# Mutations in a minibinder against bacterial dCTP diphosphatase

A tryptophan was the most distinctive residue of the site on the target, a bacterial dCTP diphosphatase. It lay on a helical surface beside a methionine and a cluster of glutamates, facing an 87-residue minibinder.

Target sequence: MADPLSIRAFQQLIRDRYFATDSARGTPGTFMWLIEEVGELATALQDNAPGKSPTPEQRANLSEEFADVLAWLATLANVNGVDLELALEKYTNPGRVEGVKD

Starting binder sequence: SPEEELEATEQGFRRRLKAIRKQLQEIEKEVLKPEPDKKGAIAALEEIWDELEEMLNTVPPALPIARINIKARMFIVAWFLSHLANN

Structure prediction before any mutation:
């Protein structure tokens, strides 16, 4: 049913929804909330680790924390004028092998 | 069992951290106002800092994720306090 959501479209959706609050919070405040959300993701990953028996709620929470971290990163990119889809060309260009994650 | 005791301890920390996160979300609304109640916000933040500091001093070494989450909230408190002091 739903069309694939592009990275650029998601980034625009985050801007449309949160721009006023994001502008007031600024880069330092946004970064601190991103770090807090990474901590929440770490907790969700712990609950879903191999050998655990996570509940449906815990499984859903893991997916939500990934989305929340991505949303905070998109906010940070919006405040700093970064087009995430364009930045991802670092990885989507098959000839680019230097400086990528080892 | 030691594993059950550690899990119960971790859930206790998680409950406190969730409450603090909610408090920080509410305090942020005040902090970002053009004319915030600085005295009230600072007092609330200092109480939260004291609780976070106690949590950091008591969290077992075996609970590194809880420790990370305590520190993340401490960073937010410190930033809010700095923002209020400079504005």
């Amino acid at each position: 049913m739903a069309d694939p959501l592009s990275i650029r479209a998601f980034q625009q959706l985050i801007r449309d929804r949160y721009f006023a609050t994001d502008s007031a919070r600024g880069t330092p405040g946004t970064f601190m909330w991103l770090i807090e959300e990474v901590g929440e993701l770490a907790t969700a990953l712990q609950d879903n680790a191999p050998g655990k028996s996570p509940t449906p709620e815990q499984r859903a929470n893991l997916s939500e924390e990934f989305a929340d971290v991505l949303a905070w990163l998109a906010t940070l990119a919006n405040v700093n004028g970064v087009d995430l889809e364009l930045a991802l060309e670092k990885y989507t260009n098959p000839g680019r092998v230097e400086g990528v994650k080892d | 069992s030691p594993e059950e005791e550690l899990e119960a301890t971790e859930q206790g920390f998680r409950r406190r951290l969730k409450a603090i996160r909610k408090q920080l979300q509410e305090i942020e609304k005040e902090v970002l106002k053009p004319e915030p109640d600085k005295k009230g916000a600072i007092a609330a933040l200092e109480e939260i800092w004291d609780e976070l500091e106690e949590m950091l001093n008591t969290v077992p070494p075996a609970l590194p994720i809880a420790r990370i989450n305590i520190k993340a909230r401490m960073f937010i408190v410190a930033w809010f306090l700095s923002h209020l002091a400079n504005n």

All structures and effects on binding were computational predictions, not measurements.

In the starting design, binder helices 1 and 3 formed the interface. The binder's Leu24, Gln25, Glu28 and Ile76 surrounded target Trp33, while its Arg21 and Arg73 faced the target's acidic cluster of Glu36, Glu37 and Glu40. Each variant was made from the running best, initially the starting design, and compared with it.

(1) Versus the running best, methionine in place of Phe80, in binder helix 3, was predicted to bind far better. Both side chains only grazed target Trp33, but binder Phe75 gained contact with target Met32. A flexible side chain may have let the helix settle better than a rigid ring did, although the contacts hardly explained so large a gain. The mutation was carried forward.

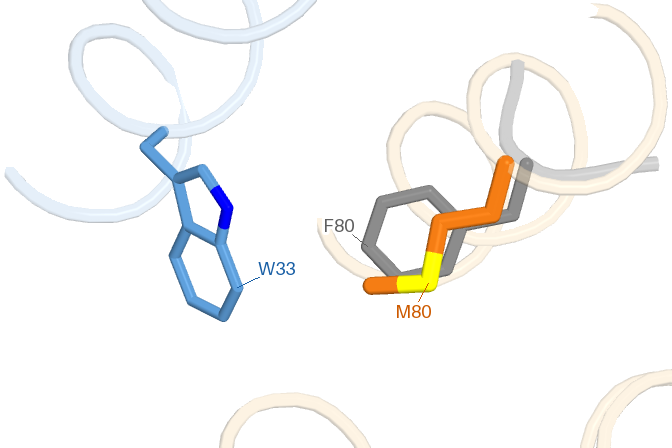
Methionine in place of binder Phe80 near target Trp33, with the old side chain gray, the new one orange and the target residue blue. These views use one predicted model apiece and draw its polar contacts as dashes; the text goes by what most predictions agree on, which may be fewer bonds.

(2) With asparagine in place of Ala72 and arginine in place of Ile76, both in helix 3, binding was expected to decrease sharply. Asn72 added a hydrogen bond to the backbone of target Ile35. Arg76 still lay against target Met32 and Trp33 but exchanged packing on Glu36 for a salt bridge. Elsewhere, contacts with target Ala24, Arg25 and the Gly39 backbone were lost. The larger polar side chains may have crowded a close-fitting region, but their effects were not separated. Neither was kept.

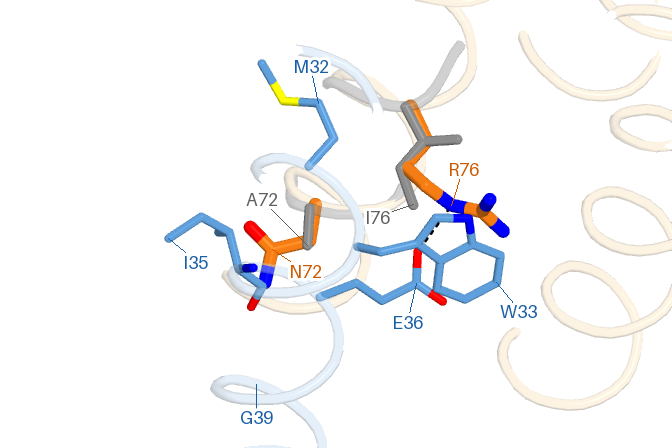
Asparagine in place of Ala72 and arginine in place of Ile76, with target Met32, Trp33, Ile35, Glu36 and Gly39.

(3) Phenylalanine in place of Leu32 in helix 1, together with glutamine in place of Ile76, greatly weakened predicted binding. Leu32 had rested against target Ala24 and Arg25, and Ile76 against target Met32, Trp33 and Glu36. The variant could not be placed reliably, so its contacts were unknown. Added bulk at position 32 or lost hydrophobicity at position 76 could have been responsible. Both mutations were dropped.

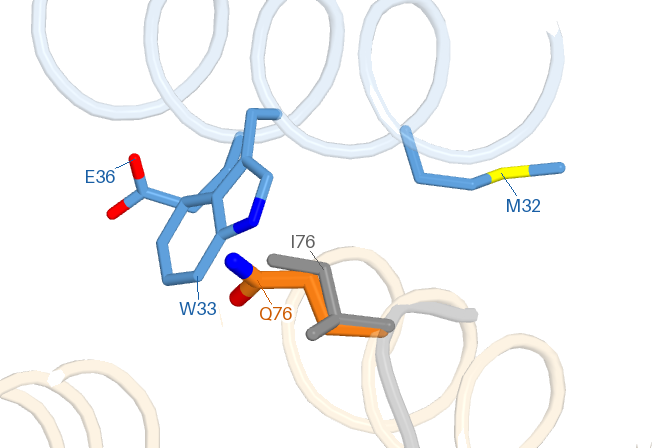
Glutamine in place of Ile76, laid onto the earlier design's pose, with target Met32, Trp33 and Glu36.

(4) For tyrosine in place of Met80, the computed outcome was strongly negative. Tyr80 made a hydrogen bond to target Trp33, which methionine had only brushed, but binder Glu28 lost its packing against that tryptophan. Since phenylalanine had also fared much worse than methionine, an aromatic ring seemed to fit poorly here. Met80 stayed.

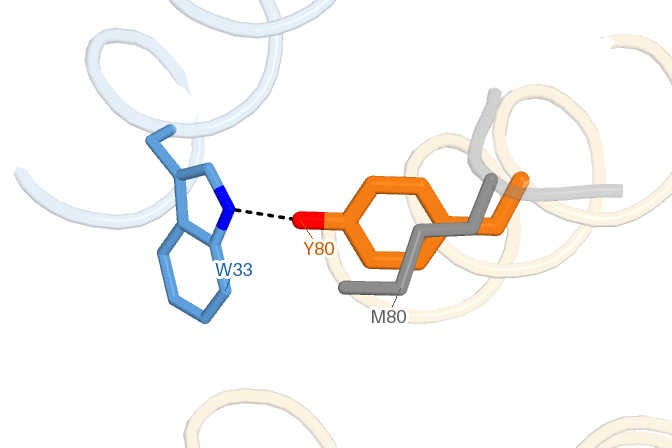
Tyrosine in place of Met80, with target Trp33.

(5) Carrying threonine in place of Ile42, in helix 2, the binder was predicted to attach about as firmly. Neither residue made steady contact with the target, and the loss of contact between binder Leu32 and target Ala24 had no evident cost. The mutation was not adopted.

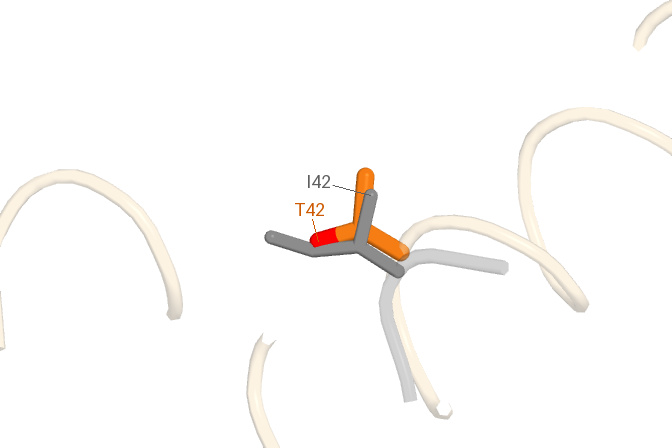
Threonine in place of Ile42, with no target residue close enough to be drawn.

(6) Versus the running best, tryptophan in place of Arg21, in helix 1, was modelled to bind far worse. Arginine had formed salt bridges with target Glu36, Glu37 and Glu40, whereas tryptophan only packed against and hydrogen-bonded to Glu36. Binder Arg14 also lost contact with target Thr43, while binder Trp79 gained contact with target Met32. A neutral ring apparently could not replace a positive charge facing the acidic cluster, and Arg21 was retained.

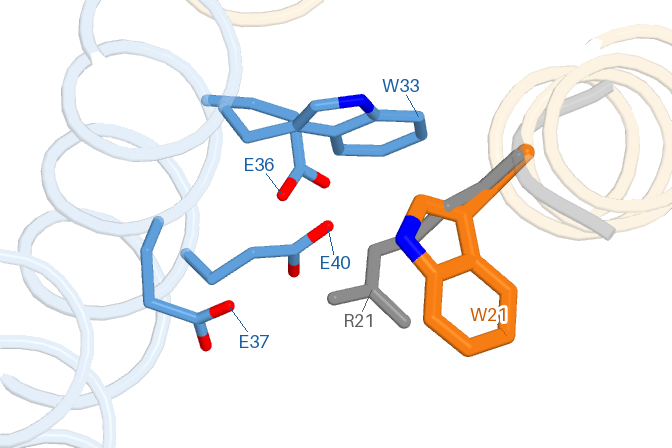
Tryptophan in place of Arg21, with target Trp33, Glu36, Glu37 and Glu40.

(7) With histidine in place of Arg21, binding was expected to fall steeply. Histidine touched target Trp33 and hydrogen-bonded to Glu36, but the salt bridges disappeared and binder Gln25 lost contact with Trp33. Histidine is shorter than arginine and mostly uncharged at neutral pH, which again pointed to a need for charge and reach. It was discarded.

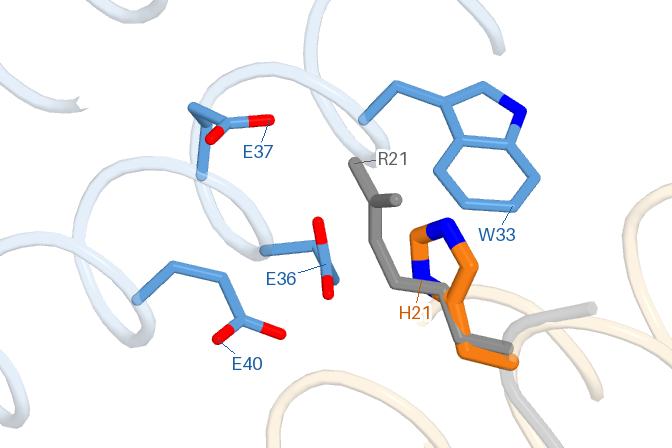
Histidine in place of Arg21, with target Trp33, Glu36, Glu37 and Glu40.

(8) Lysine in place of both Arg21 and Arg73 left predicted binding essentially unchanged. Lys21 preserved the salt bridges to target Glu36, Glu37 and Glu40 and added packing on Trp33. Lys73, in helix 3, preserved those to Glu36 and Glu40. This suggested that a long, positively charged side chain mattered more than arginine's particular shape. The running best kept its arginines.

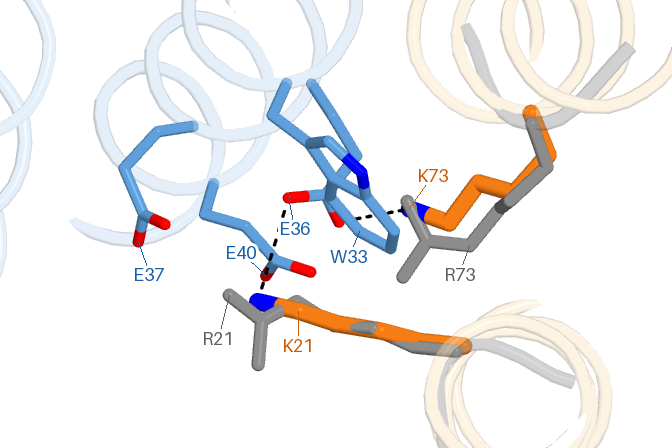
Lysine in place of Arg21 and Arg73, with target Trp33, Glu36, Glu37 and Glu40.

(9) For alanine in place of Arg73, the computed effect on binding was large and negative. Arginine had lain against target Glu36 and paired with the charges of Glu36 and Glu40, whereas alanine made no lasting contact. The acidic cluster appeared to need a positive partner from helix 3 as well as helix 1. Arg73 stayed.

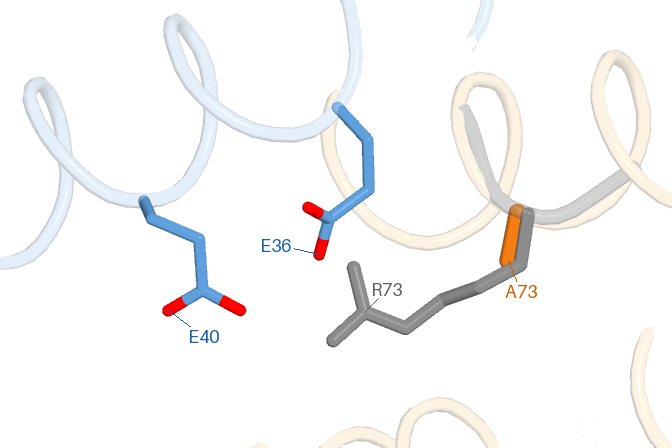
Alanine in place of Arg73, with target Glu36 and Glu40.

(10) Carrying asparagine in place of Phe75, in helix 3, the binder was predicted to attach more firmly. Asparagine touched target Met32 as phenylalanine had, and binder Ala72 lost contact with target Ile35. These contacts did not explain the gain, although they suggested that no large hydrophobic ring was needed here. Asn75 joined Met80 in the running best.

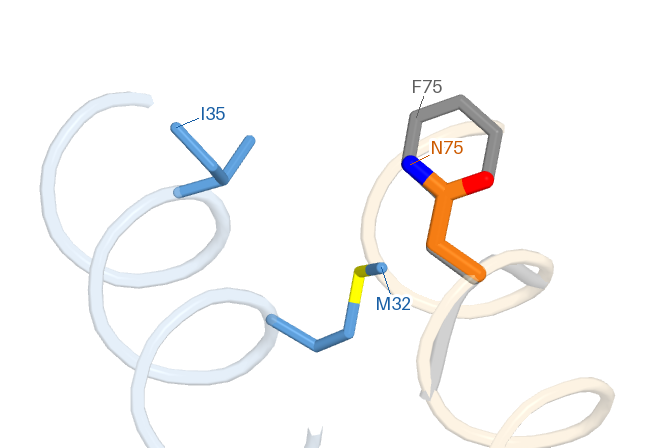
Asparagine in place of Phe75, with target Met32 and Ile35.

(11) Versus the running best, the helix 3 variant with glutamine in place of Asn69 and leucine in place of Ile76 was predicted to bind worse. Gln69 kept the hydrogen bonds to target Thr43 and the Gly39 backbone, and Leu76 kept the packing on target Met32, Trp33 and Glu36. Helix 1, however, lost contacts with target Trp33, Thr43 and Gln46. One or both changes in shape may have shifted the binder. Neither was kept.

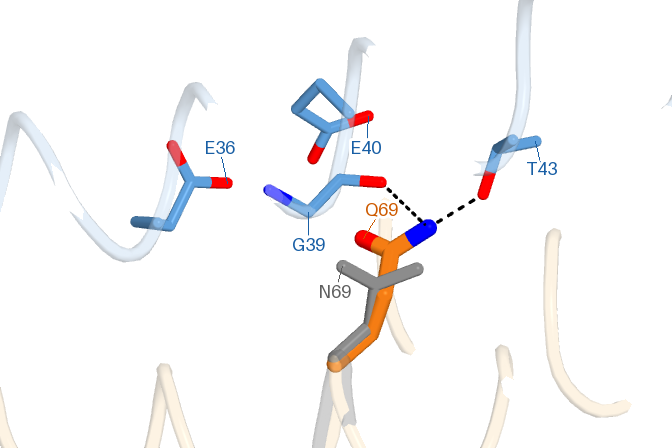
Glutamine in place of Asn69, with target Glu36, Gly39, Glu40 and Thr43.

(12) With glutamate in place of Ile65, in helix 3, binding was expected to decrease. Isoleucine had covered target Ala42, Thr43 and Gln46, whereas glutamate reached only Ala42. Binder Leu32 and Arg73 also lost some packing. The cost probably came from reduced nonpolar contact, perhaps compounded by a negative charge near an acidic surface. Ile65 was retained.

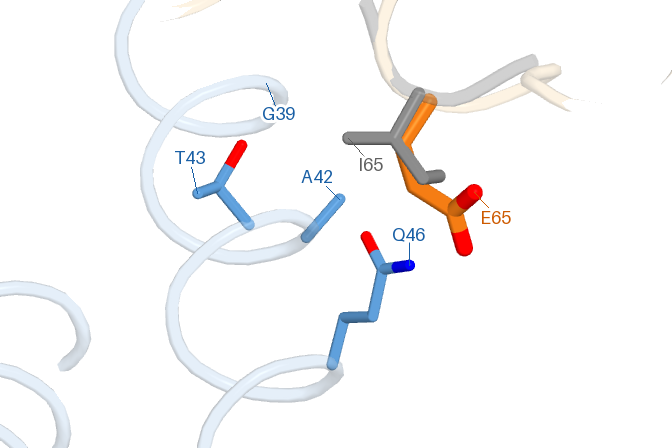
Glutamate in place of Ile65, with target Gly39, Ala42, Thr43 and Gln46.

(13) Glutamate in place of Lys39, in helix 2, left modelled binding about the same. Neither side chain steadily engaged the target, which probably explained why a charge reversal was tolerated. It was not carried forward.

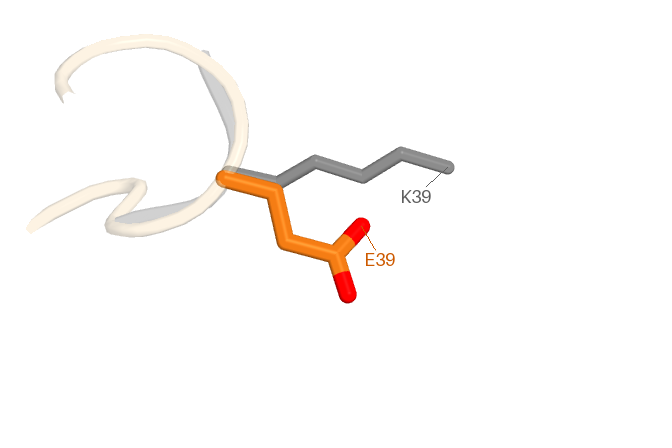
Glutamate in place of Lys39, with no target residue close enough to be drawn.

(14) For tyrosine in place of Asn69, the computed outcome was strongly negative. Asparagine had sat against target Gly39, hydrogen-bonding to its backbone and to target Thr43. No dependable pose emerged for the variant. Because glycine lets a neighbouring helix approach closely, there was plausibly too little room for tyrosine. Asn69 stayed.

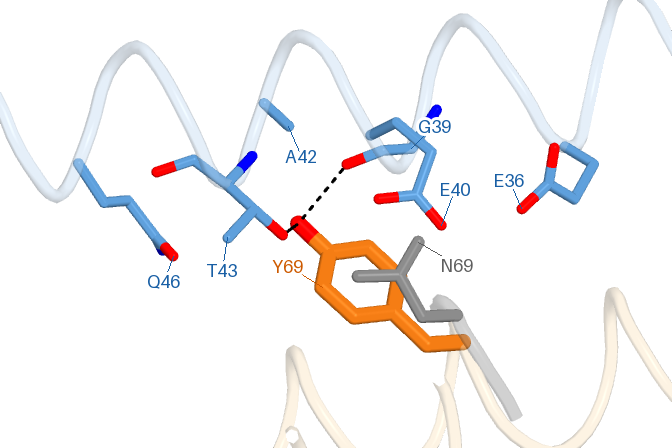
Tyrosine in place of Asn69, with target residues including Gly39, Glu40 and Thr43.

(15) Carrying valine in place of Glu28, in helix 1, the binder was predicted to attach far less firmly. Glutamate had formed a salt bridge with target Arg25 and both packed against and hydrogen-bonded to target Trp33. The variant's position on the target was uncertain, but short, nonpolar valine could supply neither polar interaction, a likely cause of the loss. Glu28 was retained.

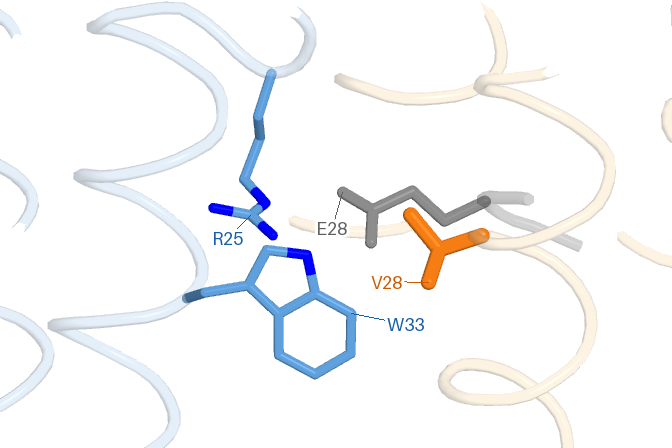
Valine in place of Glu28, with target Arg25 and Trp33.

(16) With isoleucine in place of Gln25, in helix 1, binding was expected to stay level. Both side chains lay against target Trp33, suggesting that the amide was dispensable. Binder Ala72 regained contact with target Ile35, while binder Leu32 lost contact with target Ala24. The running best was unchanged.

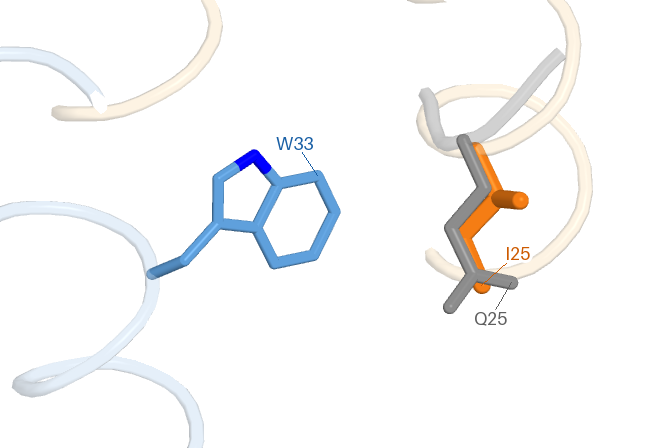
Isoleucine in place of Gln25, with target Trp33.

(17) Phenylalanine in place of Ile68 and valine in place of Lys71, both in helix 3, strengthened predicted binding. Ile68 had scarcely reached target Gly39, whereas Phe68 packed against both Gly39 and Ile35. Position 71 had no steady contact before or after. Binder Ile65 lost contact with target Thr43, and binder Asn69 lost its hydrogen bond to the Gly39 backbone. The ring may have filled space beside the glycine, but neither mutation was tested alone. Both were carried forward.

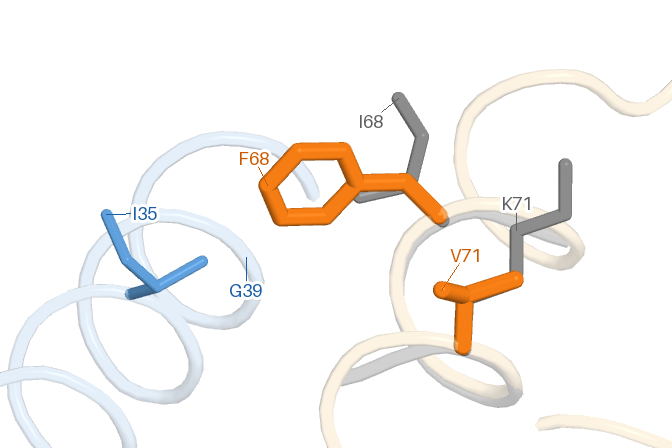
Phenylalanine in place of Ile68 and valine in place of Lys71, with target Ile35 and Gly39.

(18) For valine in place of Leu24, in helix 1, the computed outcome was flat. Valine still reached target Trp33, so a smaller hydrophobic side chain appeared sufficient. Leu24 remained.

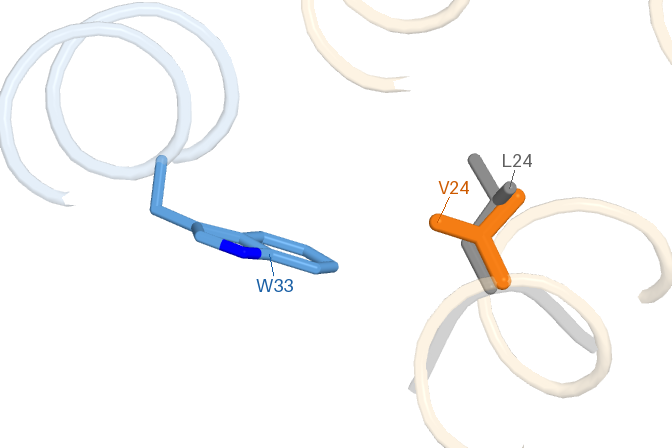
Valine in place of Leu24, with target Trp33.

(19) Carrying lysine in place of Arg21, the binder was predicted to attach with about equal firmness. Lysine maintained the salt bridges to target Glu36, Glu37 and Glu40 and also touched Trp33. As in the double lysine variant, conserving charge and reach seemed enough. The mutation was not adopted.

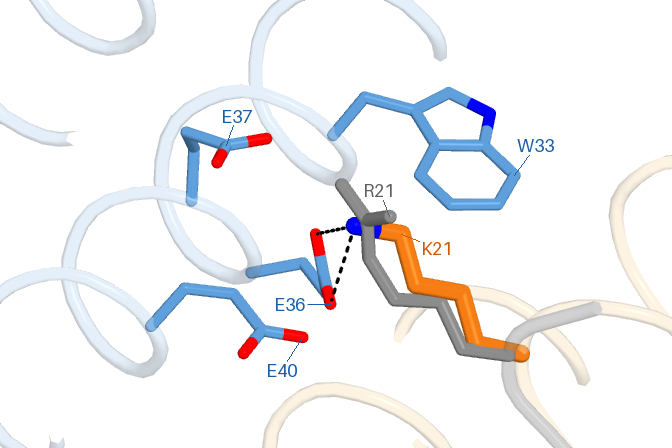
Lysine in place of Arg21, with target Trp33, Glu36, Glu37 and Glu40.

The best design overall was variant 17, which carried Phe68, Val71, Asn75 and Met80. It was predicted to bind far better than the starting design, and its interface was modelled with confidence.

Final binder sequence: SPEEELEATEQGFRRRLKAIRKQLQEIEKEVLKPEPDKKGAIAALEEIWDELEEMLNTVPPALPIARFNIVARMNIVAWMLSHLANN

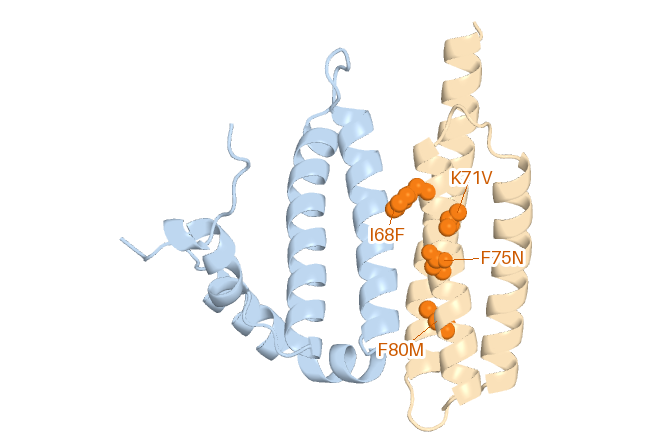
The final complex, with the target pale blue, the binder pale orange and the side chains that differ from the start as orange spheres.

Taken together, the predictions favored long, positively charged side chains at binder positions 21 and 73, facing target Glu36, Glu37 and Glu40. Arginine and lysine served about equally, and every uncharged replacement was very costly. Around target Trp33, they favored glutamate at position 28, which also paired with target Arg25, and methionine over an aromatic residue at 80. Position 24 accepted leucine or valine, and position 25 glutamine or isoleucine.

Along helix 3, the predictions favored hydrophobic isoleucine at 65, compact, hydrogen-bonding asparagine at 69, asparagine over phenylalanine at 75, and Phe68 together with Val71. Small Ala72 and hydrophobic Ile76 were the safer choices, although their replacements were tested only in paired mutations. The changes to avoid, by these predictions, were removing the charge at 21, 28 or 73, adding a negative charge at 65, and placing a bulky ring at 69 or 80.